A minibinder against a DUF4258 domain-containing protein

The target is a DUF4258 domain-containing protein from Methanomicrobia.

Target sequence: MKLLKNIKKSISGSRYNITLHARKEMSPKEDDISEKELIGAILNGKIIEDYADDKPFPSCLIFGMTEEGRPIHAVCAYSKEDDATIIITTYEPDAIRWNDYRRRI

Starting binder sequence: MEMYDREYIKYVIDKLKEYLNGDADLEDVERVLYKAIYVDKTIYEISDPEIDDLIKSPKFKEYVQILIDYLEKYLNQ

Predicted starting complex, target first:
């Protein structure tokens, strides 16, 4: 899938930005997600929802696991012009709301 | 911007109305708002700094309507 490949490539090349909202959700008061955990989960992740018609850039919901087995969701948009990923939000999915962390209950 | 993209503003309005009409869920409108505030920044200056808390509050639909009214006023001059 081309979108996922572009996201992983730009992430590996350190061409990404994390929004202020996503950083708030990553804080210890919220889900306590480190940047290393987030990046690792994305690089090993899969698209589970596709928002191809989103503006200004297409985006998707990525599910991945950290090295320690922690599930992470990240909403990522890809800017073709900048060849860069914008991480719009991230969180640890709740097993009550998500089957196998991939499908809404 | 300096120049607001009128097509983008219309897109945002349409998505906010879809949410109020029950045609889109909360997560859809959240994604639209976060992009408009933090990625495009088109509505950053008029956004509520506590938007994350407001989204979960019973006043969120009221806020969404206020934002629609503001953006429509902008489009009409």
């Amino acid at each position: 899938m081309k979108l996922l490949k572009n996201i992983k490539k730009s992430i590996s090349g350190s061409r990404y930005n994390i929004t202020l909202h996503a950083r708030k959700e990553m804080s210890p008061k919220e889900d306590d997600i480190s940047e290393k955990e987030l990046i690792g989960a994305i690089l090993n992740g899969k698209i589970i929802e596709d928002y191809a018609d989103d503006k200004p850039f297409p985006s998707c919901l990525i599910f991945g696991m950290t090295e320690e087995g922690r599930p992470i969701h990240a909403v990522c948009a890809y800017s073709k012009e900048d060849d860069a990923t914008i991480i719009i939000t991230t969180y640890e999915p709740d097993a009550i709301r998500w089957n196998d962390y991939r499908r809404r209950i | 911007m300096e120049m607001y993209d009128r097509e983008y503003i219309k897109y945002v309005i349409d998505k906010l109305k879809e949410y109020l009409n029950g045609d889109a869920d909360l997560e859809d409108v959240e994604r639209v708002l976060y992009k408009a505030i933090y990625v495009d920044k088109t509505i950053y200056e008029i956004s509520d700094p506590e938007i994350d808390d407001l989204i979960k509050s019973p006043k969120f639909k009221e806020y969404v309507q206020i934002l629609i009214d503001y953006l429509e006023k902008y489009l009409n001059q």

All structures and binding outcomes here come from computational prediction, and none has been measured in an assay.

The first variant combines K35H and Y38P in the binder's second helix. Lys35 forms a salt bridge with target Asp54, hydrogen bonds to Ser59 and the Phe57 backbone, and lies against Pro56 and Ile88. Tyr38 covers target Thr19, Leu20 and His21. Under these mutations, the predicted affinity moves downward, and the starting design remains the parent. The variant cannot be placed reliably on the target. Histidine lacks the reach of lysine and proline disrupts helices, so either could be responsible.

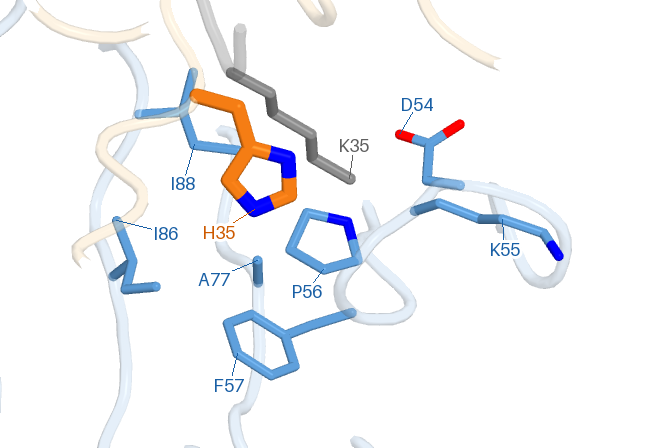
K35H near target Asp54, Pro56, Phe57 and Ile88, with the old side chain gray, the new one orange and target residues blue. In every panel, a dashed line is a polar contact in that particular model; the description keeps to bonds found in a majority of the models.

R31K is paired with Y38R. Binder Arg31, also in the second helix, rests against target Tyr51 and Val75 and forms a salt bridge with Asp54, while Tyr38 lies over the loop around target Thr19. The predicted affinity is severely compromised, and the pair is dropped. No dependable binding mode emerges. Lysine keeps the charge of arginine without its flat guanidinium group, and arginine at 38 puts a charge where a ring was, but the two effects cannot be separated.

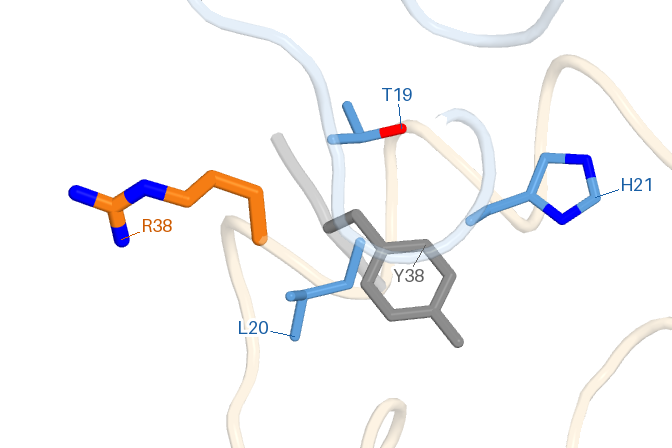
Y38R, with the variant overlaid on the parent's pose, beside target Thr19, Leu20 and His21.

V39P and D52S alter neighboring helices. Binder Val39 touches target Phe57, and Asp52, in the third helix, hydrogen bonds to target His21 and pairs with Lys24. Should these mutations be adopted, the target is expected to be held much more weakly, so the parent stays. The modelled position of the binder becomes uncertain. Proline may distort the end of the second helix, and serine cannot form a salt bridge.

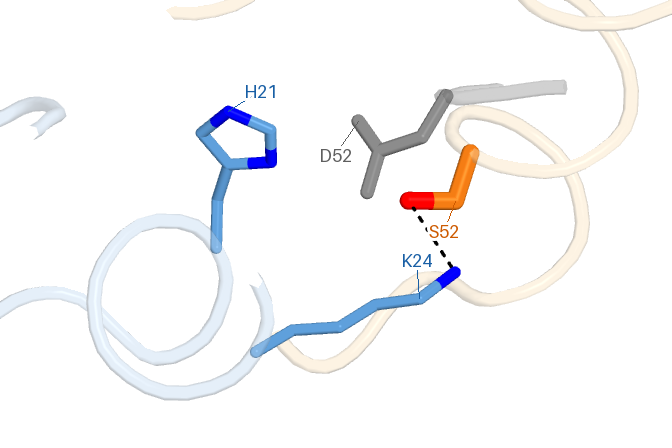
D52S beside target His21 and Lys24.

R31F changes only the binder arginine that meets target Tyr51, Val75 and Asp54. This mutation pushes predicted binding sharply downward and is discarded. The complex has no trustworthy arrangement. A phenyl ring offers nonpolar surface but nothing to a carboxylate, which suggests that the site needs the polar end of arginine as well as its bulk.

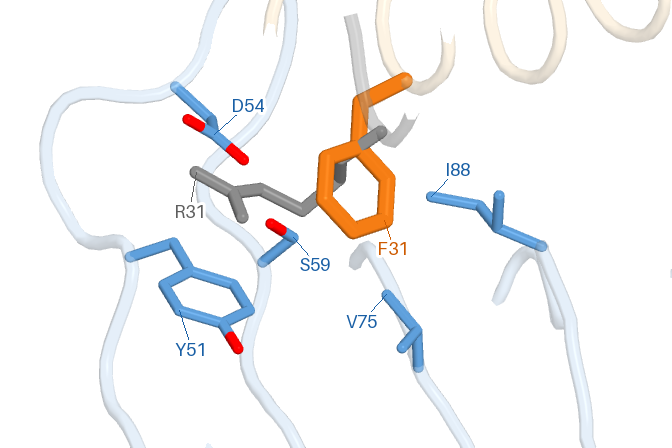
R31F among target Tyr51, Asp54, Ser59, Val75 and Ile88.

R31W replaces the same arginine, together with Y34L. One helical turn along, binder Tyr34 leans on target His21 and Ile88. Computed binding after these mutations is far worse than that of the parent, which is retained. No new contacts can be assigned with confidence. The loss of Arg31 could suffice to explain this, leaving the effect of leucine at 34 unknown.

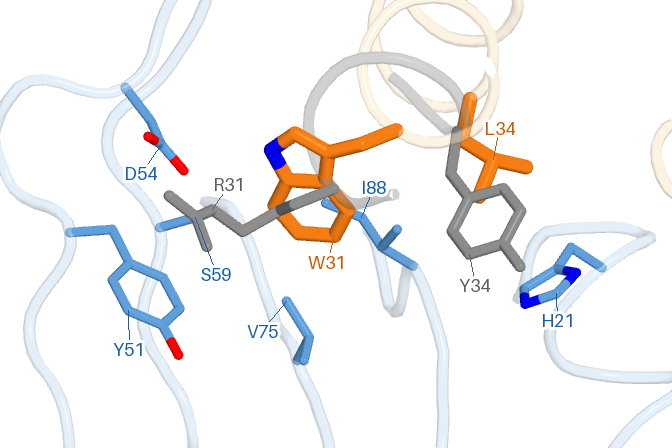
R31W and Y34L with target His21, Tyr51, Asp54 and Ile88.

E27F is combined with R31D. Binder Glu27, early in the second helix, forms salt bridges with target Arg97 and Arg104, while Arg31 pairs with target Asp54. Under these mutations, the predicted affinity falls steeply, and neither is kept. The binder finds no well-defined position. Aspartate at 31 would face another acid, a likely source of repulsion, and this obscures any effect of Phe27.

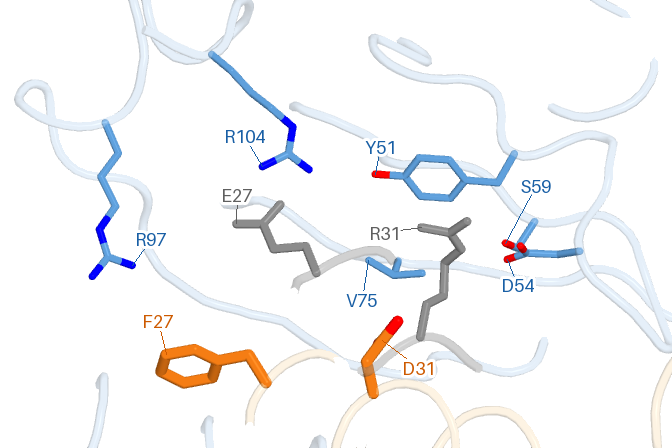
R31D and E27F with target Tyr51, Asp54, Arg97 and Arg104.

E27N alone removes the binder charge that faces target Arg97 and Arg104. The predicted affinity is essentially unaltered, and the parent keeps its glutamate. Asn27 still touches Arg104, without a salt bridge. These ion pairs apparently contribute little net binding, as is common where water competes for charged groups.

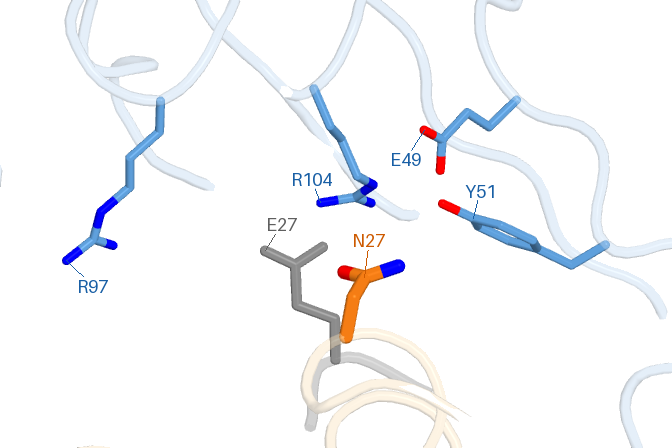
E27N near target Glu49, Tyr51, Arg97 and Arg104.

D48E lengthens an acidic side chain in the binder's third helix, where Asp48 has no consistent contact with the target. Should D48E be adopted, the target is predicted to be held much more tightly, and this variant becomes the parent. Glu48 also stays clear of the target, but other contacts shift. Binder Lys35 gives up its salt bridge to target Asp54, gaining a hydrogen bond to the Lys55 backbone and side-chain contact with Phe57. Binder Tyr38 trades target Leu20 for Ile86, and Tyr34 leaves target Ile88. Glutamate generally suits a helix better than aspartate and may steady the binder, but the contacts do not explain so large a gain.

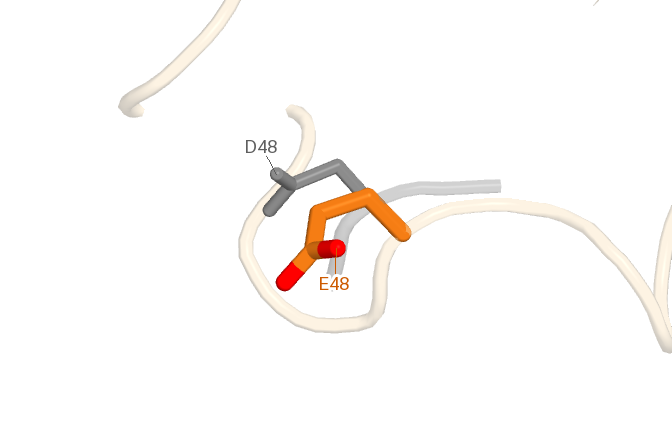
D48E, with no target residue close enough to be drawn.

Y8R falls in the binder's first helix, where Tyr8 lies against target Lys55 and Pro56. This mutation drives predicted binding far downward, and the D48E parent stands. The variant has no reliable bound position. A long cationic side chain beside Lys55 is plausibly repelled.

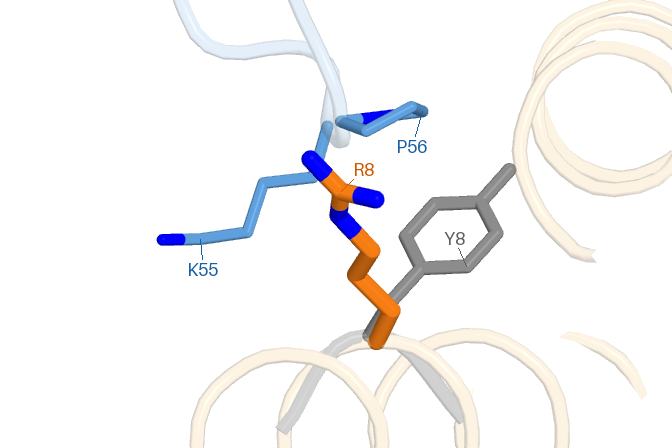
Y8R beside target Lys55 and Pro56.

Y11F removes a hydroxyl one turn further along. Binder Tyr11 touches target Asp54 and Lys55 and hydrogen bonds to the Lys55 backbone. Predicted binding after Y11F is on par with that of the parent, so tyrosine stays. Phe11 loses the hydrogen bond but still meets both residues, implying that the hydroxyl adds little here.

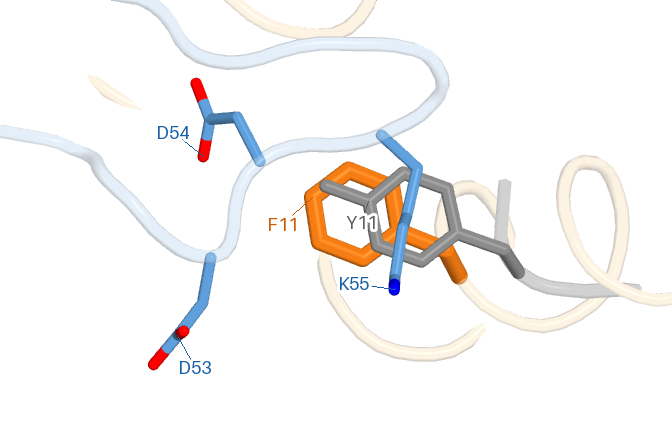
Y11F beside target Asp53, Asp54 and Lys55.

E27Y replaces a binder glutamate that, in this parent, pairs with target Arg104. Under E27Y, the predicted affinity hardly moves, and the mutation is not carried forward. Tyr27 hydrogen bonds to target Arg97 and rests against Arg104. As with asparagine, a neutral polar residue seems an adequate substitute for the acid.

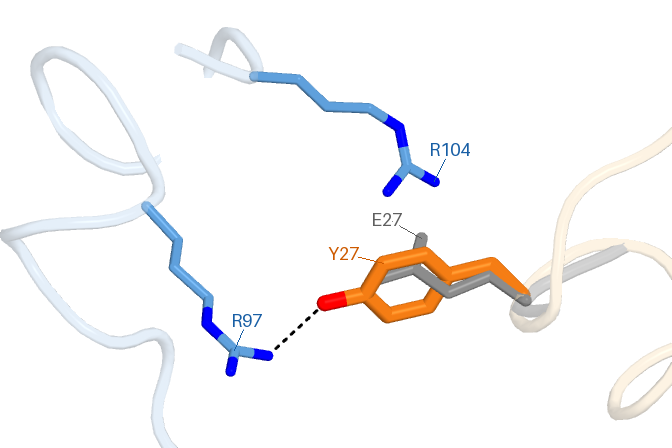
E27Y facing target Arg97 and Arg104.

Y4E is paired with K35L. Binder Tyr4, in the first helix, touches target Pro56. Lys35 hydrogen bonds to target Ser59 and the backbone of Lys55 and Phe57, and lies against Pro56, Phe57 and Ile88. The predicted affinity is improved, and both mutations join D48E in the parent. Glu4 makes no lasting contact, while binder Met3 now meets target Lys55. Leu35 nestles against target Pro56 and the strand residues Ile86 and Ile88. Leucine probably suits this nonpolar patch because it covers it without burying a charge, although Y4E may share the credit.

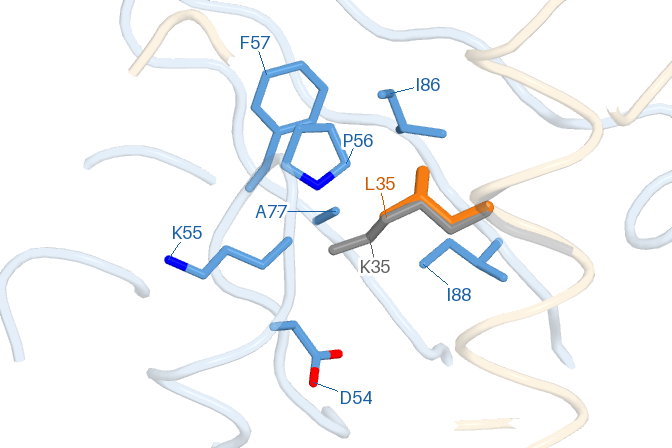
K35L among target Asp54, Lys55, Pro56, Phe57, Ala77, Ile86 and Ile88.

Y38L is combined with P49Q. Binder Tyr38 now hydrogen bonds to target Asn17 and also touches Thr19 and Ile86, whereas Pro49, in the third helix, has no regular partner on the target. Should these mutations be adopted, the target is expected to be held far more weakly, so both are set aside. Leu38 retains only Ile86. Gln49 gains a hydrogen bond to target Lys24, and binder Glu48 reaches target Leu20. Binder Tyr11 moves its hydrogen bond from the target's Lys55 backbone to Asp54, and Met3 loses its contact. Losing tyrosine's broad ring and hydroxyl is a likely cause, though removing the proline may also alter the binder's shape.

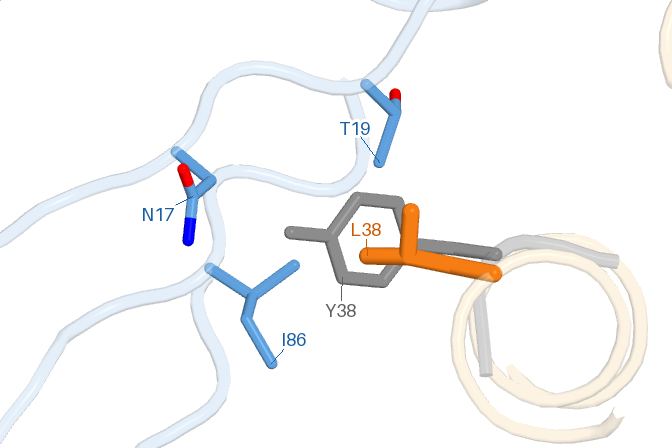
Y38L near target Asn17, Thr19 and Ile86.

Y8T, E27D and D69E are introduced together. Binder Tyr8 touches target Lys55 and Pro56, Glu27 pairs with target Arg97 and Arg104, and Asp69, in the fourth helix, has no stable target contact. Together they push predicted binding upward, and all three enter the parent. Thr8 keeps the Pro56 contact, Asp27 keeps both arginines, and Glu69 remains off the interface. Binder Asp25 gains a salt bridge to target Arg104. Binder Glu30 now hydrogen bonds to target His21, which loses its hydrogen bond with Tyr34. Tyr11 shifts its hydrogen bond from the Lys55 backbone to Asp54, and Met3 releases Lys55. The new polar contacts may help, but no mutation can be singled out. That threonine is tolerated suggests that the trouble with Y8R lies in the arginine rather than the missing ring.

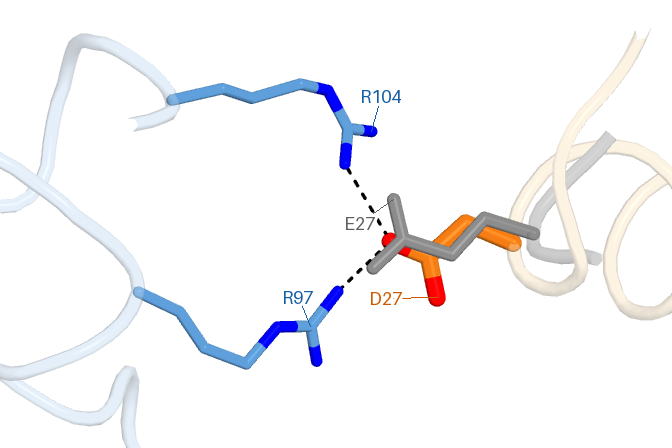
E27D facing target Arg97 and Arg104.

D40Y and T42P affect the binder's loop after the second helix and the start of the third. Neither Asp40 nor Thr42 contacts the target consistently. Predicted binding after these mutations is worse than that of the parent, and they are dropped. Tyr40 only grazes target Pro56, and Pro42 finds no partner. Binder Thr8 reaches target Lys55, while Glu48 and Asp52 hydrogen bond to target His21, the former through its backbone carbonyl or amide. These added contacts do not explain the decline, which may reflect a strained turn between the helices.

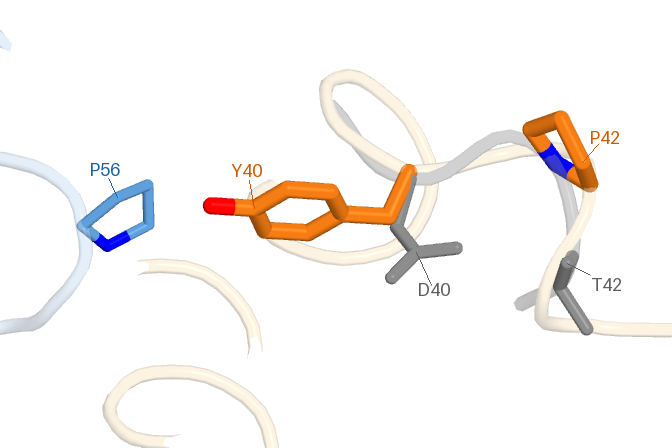
D40Y and T42P, shown with target Pro56.

D27E, E30G and L35F all lie in the binder's second helix. Asp27 pairs with target Arg97 and Arg104, Glu30 hydrogen bonds to target His21, and Leu35 sits against target Pro56, Ala77, Ile86 and Ile88. Under these mutations, the predicted affinity moves downward, and the parent is retained. Glu27 holds only Arg104, and Gly30 loses His21. Phe35 gains Lys55 and Phe57 but leaves Ile86. Binder Tyr11 gains target Asp53 and Asp52 bonds to His21, while Thr8 loses Pro56, Asp25 loses Arg104, and binder Lys56 loses its salt bridge with the target's Glu30. Glycine may loosen the helix and the larger ring may shift the binder, but their shares are unresolved.

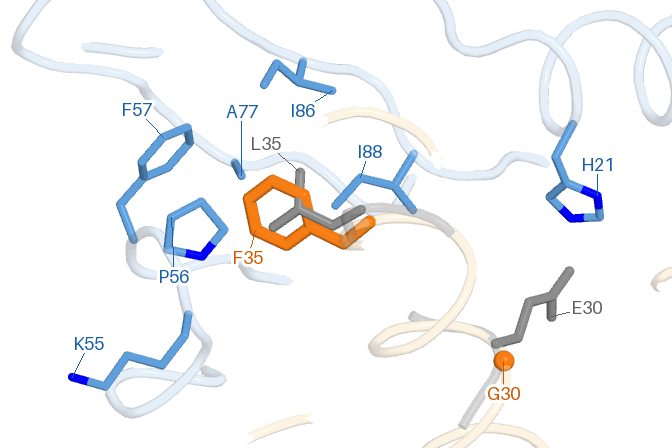
L35F and E30G with target His21, Pro56, Phe57, Ile86 and Ile88.

The best design overall carries Y4E, Y8T, E27D, K35L, D48E and D69E. It is predicted to bind far better than the starting design, with a confidently modelled interface.

Final binder sequence: MEMEDRETIKYVIDKLKEYLNGDADLDDVERVLYLAIYVDKTIYEISEPEIDDLIKSPKFKEYVQILIEYLEKYLNQ

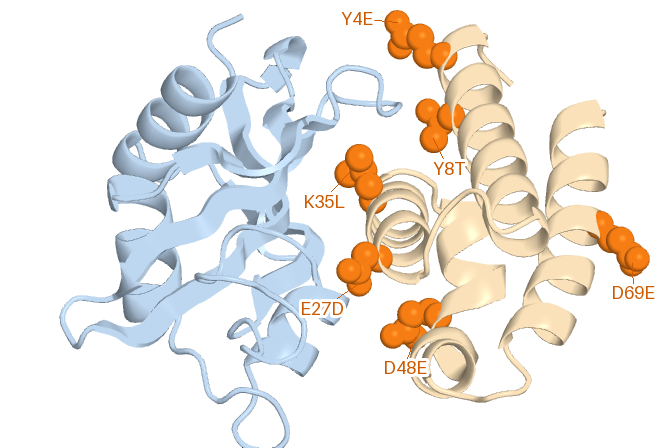
The final complex, with the target pale blue, the binder pale orange and the side chains that differ from the start as orange spheres.

The predictions favor a binder whose second helix carries the interface. Position 31 has the clearest requirement, an arginine that lies against target Tyr51 and Val75 and pairs with Asp54. Leucine at 35 suits the nonpolar patch of target Pro56, Ala77, Ile86 and Ile88, flanked by binder Tyr34 on His21, Val39 on Pro56, and Tyr38 across Asn17, Thr19 and Ile86. Every variant lacking Tyr38 fares worse, though each carries another mutation too.

Around this core, the predicted best design sets binder Asp25 and Asp27 against the target's arginines and Glu30 against His21. Binder Asp52 pairs with target Lys24, and binder Lys56 with target Glu25 and Glu30. Position 27 also accepts asparagine or tyrosine, position 11 takes tyrosine or phenylalanine, and threonine serves at 8. Glutamate at 48 is strongly favored despite making no steady contribution of contacts. The predictions argue against replacing Arg31 or placing arginine at 8 beside target Lys55 and, less certainly, against introducing proline or glycine in the helices that meet the target.